# Mutating a minibinder against a Cupriavidus Fis family transcriptional regulator

The target was a Fis family transcriptional regulator from Cupriavidus.

Target sequence: MARSKRPRKQYRPKHINPGAIVDAFAARLPMAVDKQQDVSLVAHQSLTALTQGKGSDFDVGCLAVAMNLSMLLSEIGVGREYLSIAIAGQEAVMRCKARAERTGKWGLDGPGIAAIEQAIDLHDQQLEIATQAQMSAVLREMNRRKANPEHVFRVEKENA

Starting minibinder: MKSFAEKMFDKYGDNLIDLILEAAKLQREAKKNGSKELEKKFSELVDYAAKSGIELLENIYKKR

Structure prediction before any mutation:
Amino acid sequence: MARSKRPRKQYRPKHINPGAIVDAFAARLPMAVDKQQDVSLVAHQSLTALTQGKGSDFDVGCLAVAMNLSMLLSEIGVGREYLSIAIAGQEAVMRCKARAERTGKWGLDGPGIAAIEQAIDLHDQQLEIATQAQMSAVLREMNRRKANPEHVFRVEKENA
Amino acid sequence: MKSFAEKMFDKYGDNLIDLILEAAKLQREAKKNGSKELEKKFSELVDYAAKSGIELLENIYKKR
């Protein structure tokens, strides 16, 4: 009887700032607005291409970078409450890759389109808030994980 | 001799975002001008950048 409706809390906040004023003494600026727009446009165009069945491995790679960026930004406190949205985007990209390896077709399923749409919306909002220092830290972390695959298999006690 | 993609990686190496933006720019210019030379450079950069992005995704996601 009490199961006729299943409304979950909304996961599309427009302006969430759970860690407001993380850097108390730093007035660091976000990236230039035109660069923010260029990064956002690439992600949106890649999603559109994949949705229309015109996508390629480049489009999947662009989305992969955007989803990784969003996830890492969330981890360091830029949108931390929405980490699960970034992870769902990563999972959708991984499903797209697995399907292409099996079928030769680069395409997204319906749940994948929805997940990536939400993750790109998060990503765009993170670009507006993240300082240049935070962006540099995330890009440096991306490079560290790419260059050191053995760190993935070793259980290190120390945090880097 | 280094390929075009390797030269761009040397130039932008620790900034995958800049590499992707450059690739998108090349794609747009090649399409606009119908240049086979630019299309070849785009293809080289795409192979490198797409592989790097997807490989990185698997490493980051599996770390949980």

Every structure and binding effect described here was predicted by computation, not measured.

## Round 1: L56F

Leu56, in the binder's third helix, rested against target Met142, Arg145 and Lys146. Phenylalanine was expected to leave affinity about the same, so the starting design remained the incumbent. The ring traded Lys146 for target Asn68, Met71 and Leu72, while binder Ile60 and Tyr61 lost interactions, perhaps cancelling any gain.

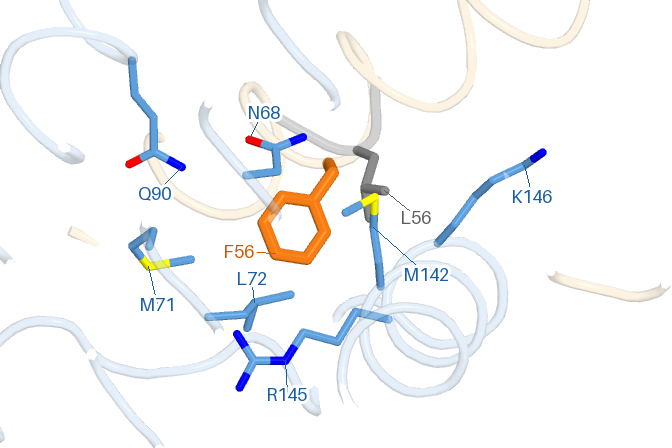
L56F near target Asn68, Met71, Leu72, Met142, Arg145 and Lys146, with the old side chain gray, the new one orange and target residues blue. In every panel, a dashed line is a polar contact in that particular model; the text counts only contacts that most of the models share.

## Round 2: N15V

Binder Asn15, in the loop before helix 2, only grazed target Leu139 and Asn143. The mutant was expected to be a far weaker binder and was dropped. It could not be placed reliably on the target, so contacts offered no explanation. Possibly the loop needed a backbone shape that branched valine adopts poorly.

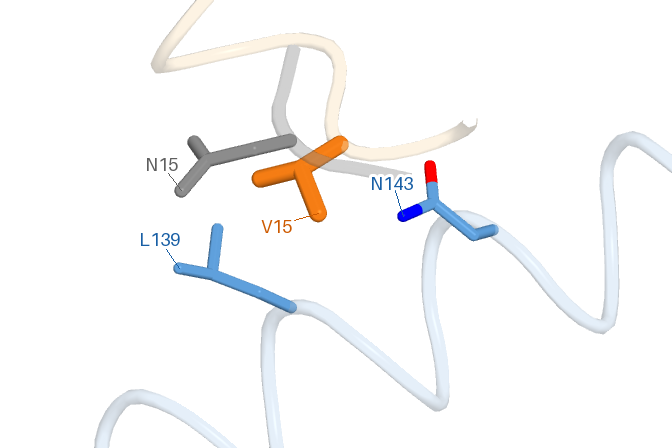
N15V with target Leu139 and Asn143.

## Round 3: G53A

Gly53, in binder helix 3, made only faint contact with target Gly61, Ala64, Val65 and Asn68. Alanine was expected to enhance affinity, and this design became the incumbent. The new methyl group settled against Gly61, and binder Ala24 met target Phe58. Alanine may have filled a small gap or steadied the helix in this version of the binder.

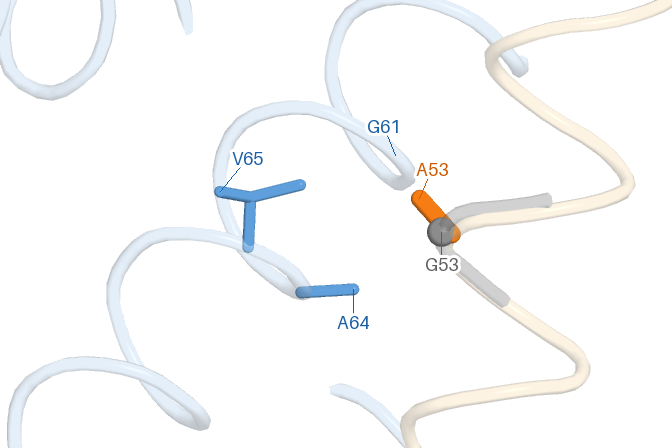
G53A facing target Gly61, Ala64 and Val65.

## Round 4: I60E and Y61R

Late in binder helix 3, Ile60 touched target Asn68 and Arg145, while Tyr61 lay against target Gln90, Glu91 and Met94, hydrogen bonding to Glu91. Together the mutations were expected to reduce affinity, and neither was kept. Glu60 formed a salt bridge with Arg145, and Arg61 another with Glu91, but binder Leu57 lost target Asn68. The charge pairs may not have repaid the loss of nonpolar surface.

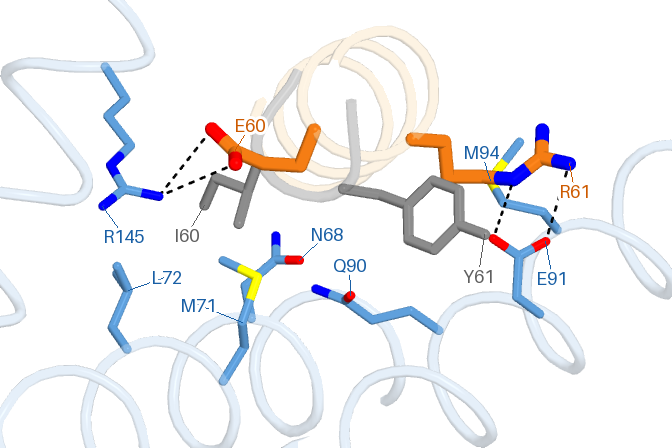
I60E and Y61R among target Asn68, Met71, Glu91, Met94 and Arg145.

## Round 5: V46Y and E58Q

In binder helix 3, Val46 leaned on target Phe58, and Glu58 formed a salt bridge with target Lys97. A weaker binder was expected from this pair, so the incumbent stood. Tyr46 still touched Phe58, whereas Gln58 lost the bridge and lay against target Met94. Crowding at position 46, the missing charge or both could have been responsible.

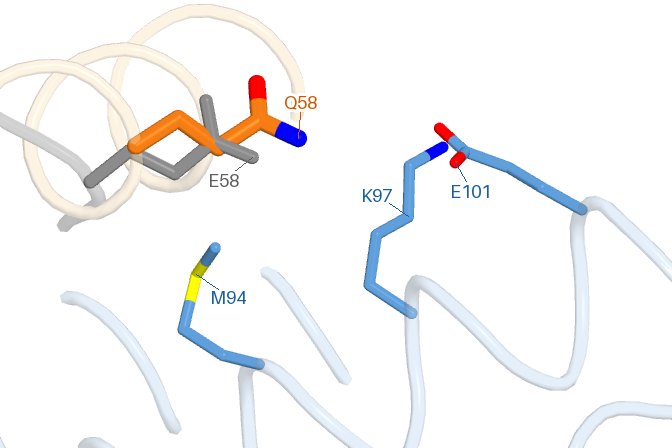
E58Q beside target Met94, Lys97 and Glu101.

## Round 6: N59P and Y61R

Binder Asn59 brushed target Arg145 from helix 3, and Tyr61 still donated its hydrogen bond to target Glu91. The combination was expected to reduce affinity and was discarded. Pro59 stayed at the margin, and Arg61 again paired with Glu91. Proline probably strained the helix, although arginine, now present in two unfavorable pairs, could also have contributed.

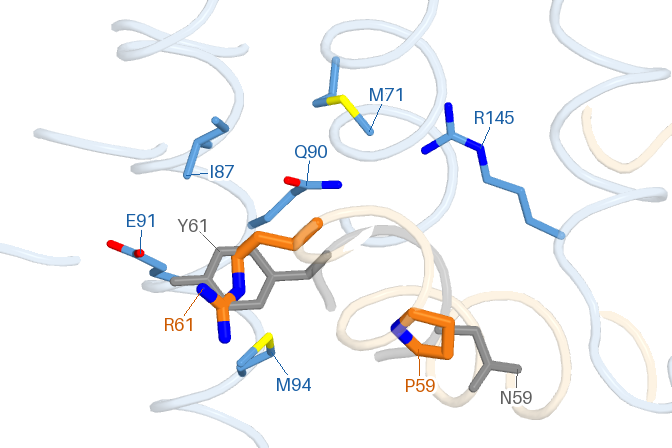
N59P and Y61R with target Ile87, Gln90, Glu91, Met94 and Arg145.

## Round 7: V46A

Binder Val46, against target Phe58, was next mutated alone. Alanine was expected to enhance affinity greatly and joined G53A in the incumbent. Ala46 kept the Phe58 contact while binder Ala24 lost it, and binder Asn59 gained a hydrogen bond to the backbone of target Arg145. A smaller side chain may have let the binder seat better around the ring, and alanine also suits a helix better than valine does.

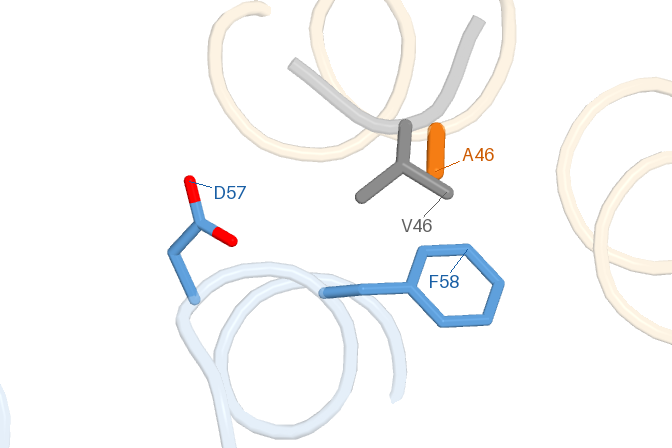
V46A next to target Asp57 and Phe58.

## Round 8: I60M

Binder Ile60 lay against target Asn68 and Arg145. With methionine, expected affinity hardly moved, and isoleucine was retained. Met60 also reached target Met71 and Leu72, but binder Leu16 lost target Val65 and binder Ala50 lost target Asp57, suggesting an even trade.

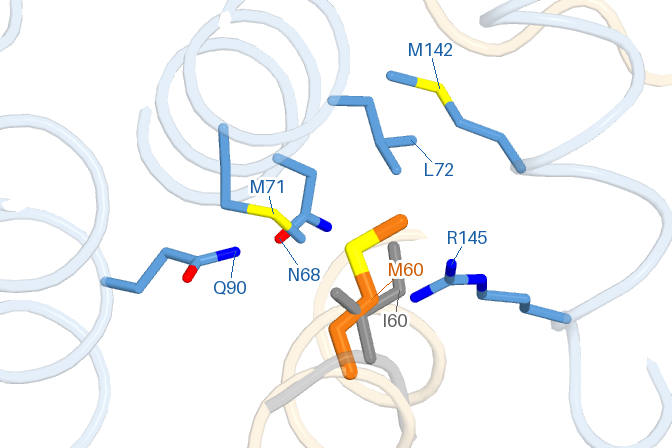
I60M among target Asn68, Met71, Leu72 and Arg145.

## Round 9: A53H

The methyl group of binder Ala53 sat against target Gly61. Histidine was expected to make a much weaker binder and was rejected. It touched target Gly61 and Val65, while binder Asn15 and Leu16 lost target Leu139 and Val65, respectively. The ring was probably too large for this close approach between helices.

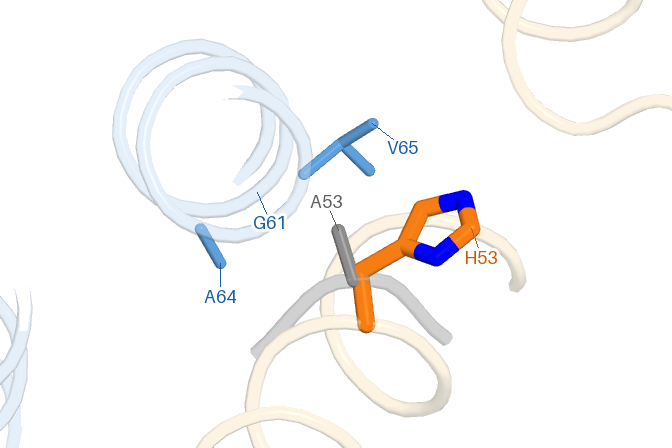
A53H opposite target Gly61, Ala64 and Val65.

## Round 10: D10E and I54F

Asp10, in binder helix 1, had no lasting target contact, and Ile54, in helix 3, touched target Val60, Gly61 and Lys97. The double mutant was expected to bind about as well as the incumbent and was set aside. Glu10 stayed clear of the target, while Phe54 added target Asp57 and Trp106. Binder Ala50 lost Asp57, so the ring may have largely redistributed contact.

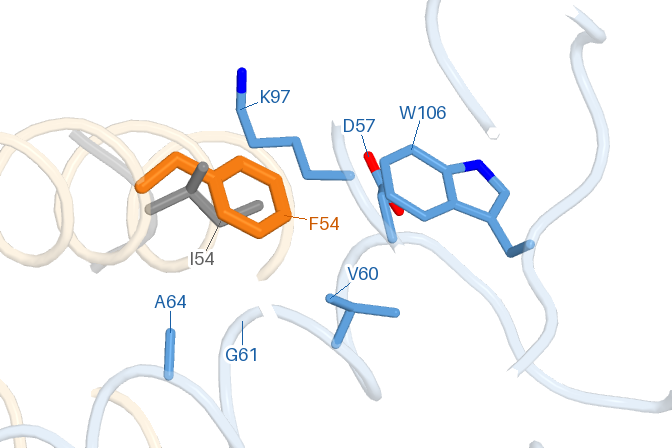
I54F with target Asp57, Val60, Gly61, Lys97 and Trp106.

## Round 11: N59D

Binder Asn59 was hydrogen bonded to the backbone of target Arg145. No real change in affinity was expected from aspartate, and the incumbent held. Asp59 touched target Lys146 and Ala147 and bonded to the backbone of the latter. One peripheral polar contact had apparently replaced another of similar worth.

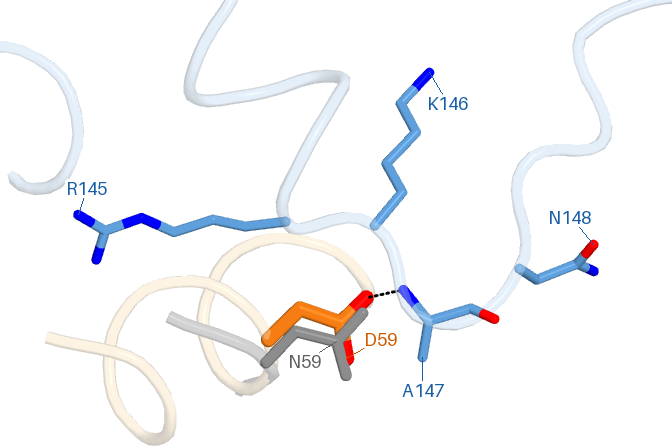
N59D alongside target Arg145, Lys146, Ala147 and Asn148.

## Round 12: S52L and Y61M

In binder helix 3, Ser52 had no consistent partner, while Tyr61 touched target Met94 and hydrogen bonded to target Glu91. This design was expected to be a stronger binder, and both mutations were carried forward. Leu52 only skimmed target Lys146, and Met61 lay along target Gln90, Glu91 and Met94 without the hydrogen bond. Leucine may have stabilized the helix, or flexible methionine may have fitted better, but neither was tested alone.

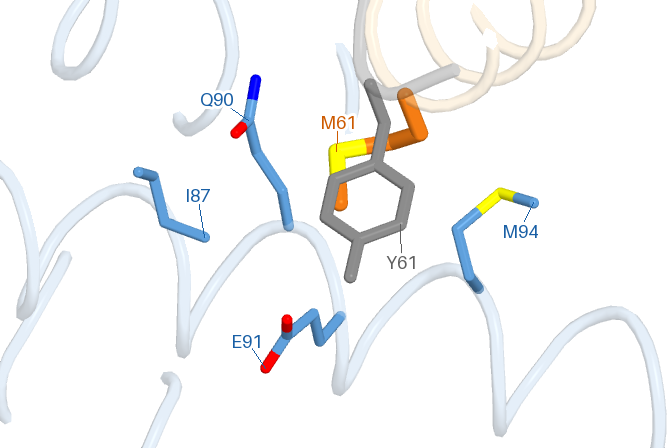
Y61M against target Ile87, Gln90, Glu91 and Met94.

## Round 13: Q27M

Gln27, in binder helix 2, just reached target Phe58. The mutation was expected to be neutral for affinity and was not adopted. Met27 made no persistent contact, so its nonpolar surface probably went unused.

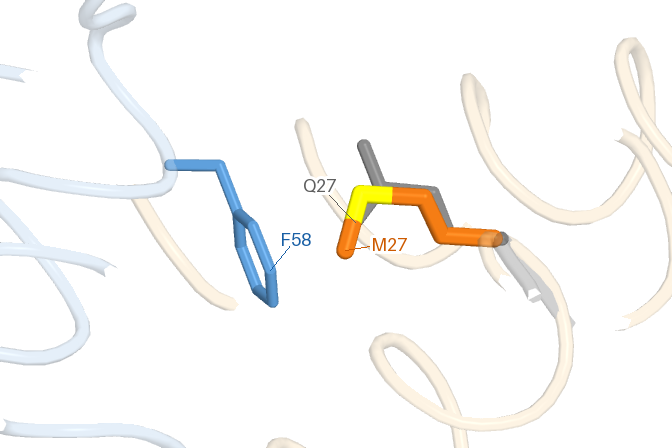
Q27M near target Phe58.

## Round 14: F9E

Phe9, in binder helix 1, rested on target Lys146. Glutamate was expected to give comparable affinity, leaving the incumbent in place. Despite its opposite charge, Glu9 did not engage the lysine, and binder Leu56 lost that contact too. The ring's contribution therefore seemed small.

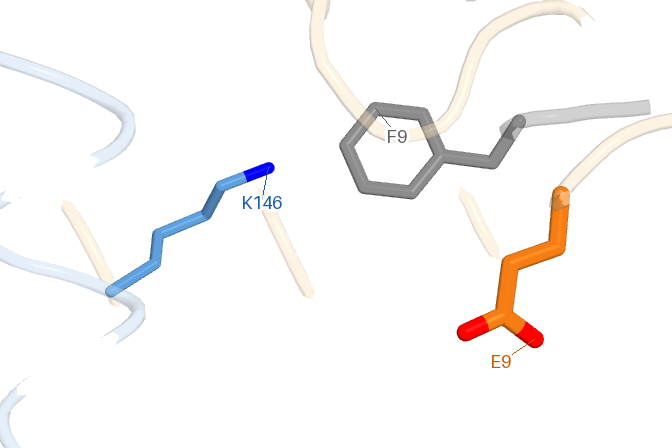
F9E with target Lys146.

## Round 15: L16F and I20F

In binder helix 2, Leu16 touched target Val65, and Ile20 touched target Phe58, Cys62 and Val65. Neither a stronger nor a weaker binder was expected, and the pair was not kept. Phe16 extended to target Met142 and Lys146, and Phe20 added target Gly61. This surface appeared to accept larger nonpolar groups without rewarding them.

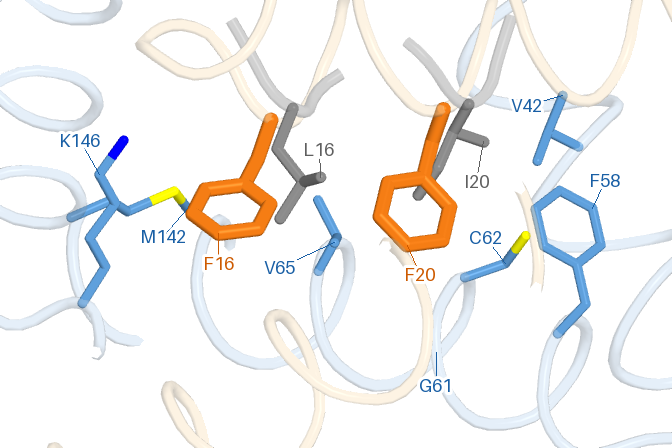
L16F and I20F among target Phe58, Gly61, Cys62, Val65, Met142 and Lys146.

## Round 16: A53G

Binder Ala53, against target Gly61, was returned to glycine. Affinity was expected to stay about level, and the incumbent kept alanine. Gly53 made only glancing contacts, while binder Ile17 gained target Val39 and binder Leu56 gained target Asn68. The methyl group favored in round 3 may have mattered less once V46A, S52L and Y61M were present.

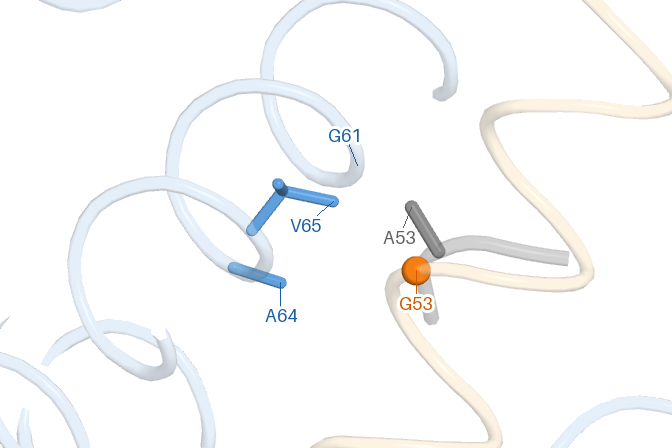
A53G beside target Gly61, Ala64 and Val65.

## Round 17: L16F and L56E

Binder Leu16 touched target Val65, and binder Leu56 lay against target Met142, Arg145 and Lys146. The pair was expected to reduce affinity sharply and was rejected. Phe16 made the same contacts as in round 15, while Glu56 kept Met142 and Arg145, lost Lys146 and formed no salt bridge. Because L16F had been tolerated alongside I20F, the likelier cause was a charge placed in a nonpolar contact, though L56E was never isolated.

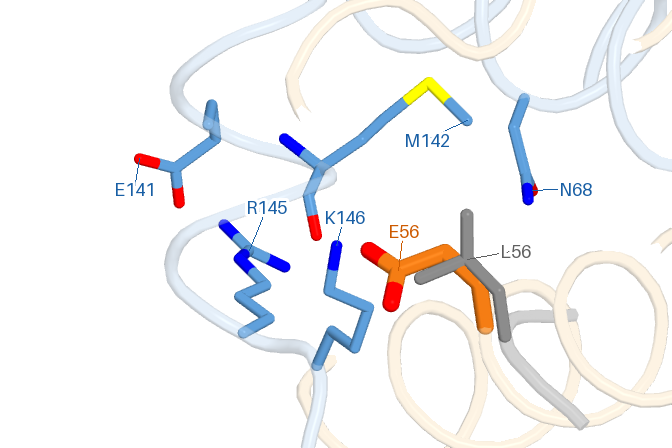
L56E near target Asn68, Glu141, Met142, Arg145 and Lys146.

## The design with V46A, S52L, G53A and Y61M

The incumbent from round 12 was the best overall and was expected to be a far stronger binder than the start. Its interface was confidently modelled, and all four mutations lay in helix 3.

Final sequence: MKSFAEKMFDKYGDNLIDLILEAAKLQREAKKNGSKELEKKFSELADYAAKLAIELLENIMKKR

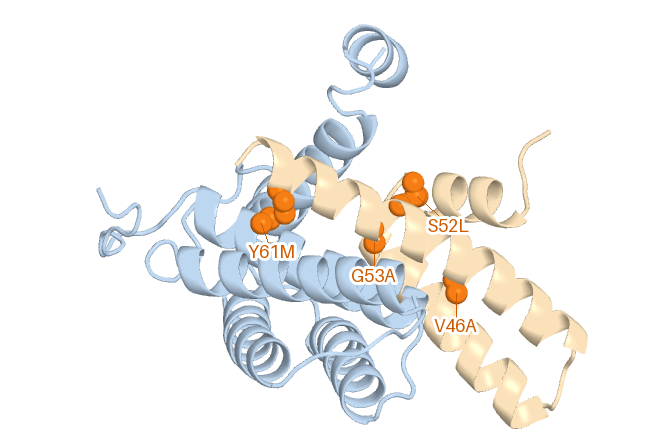
The final complex, with the target pale blue, the binder pale orange and side chains that differ from the start as orange spheres.

## What the predictions favored

Binder helices 2 and 3 carried the modelled interface. Nonpolar Leu16, Ile17, Ile20 and Leu21 covered target Val39, Cys62, Val65, Leu69 and Leu139, while binder Ala23, Phe42 and Ala46 surrounded target Phe58. Binder Ile54, Leu56, Leu57, Ile60 and Met61 continued that face across target Val60, Asn68, Met94 and Met142. Binder Asp18 and Glu58 formed salt bridges with target Lys35 and Lys97, respectively, though neither bridge was tested separately.

On the binder, the predictions favored alanine at 46, a small residue at 53, nonpolar side chains at 56 and 60, and Leu52 together with Met61. Extending nonpolar contacts at 16, 20, 54, 56 or 60 brought no expected gain. The clearest things to avoid were bulk at 53 and valine in place of loop residue Asn15. Paired mutations argued less directly against Tyr46 with Gln58, proline in helix 3, and new charges at 56, 60 or 61, even with an oppositely charged target residue close by.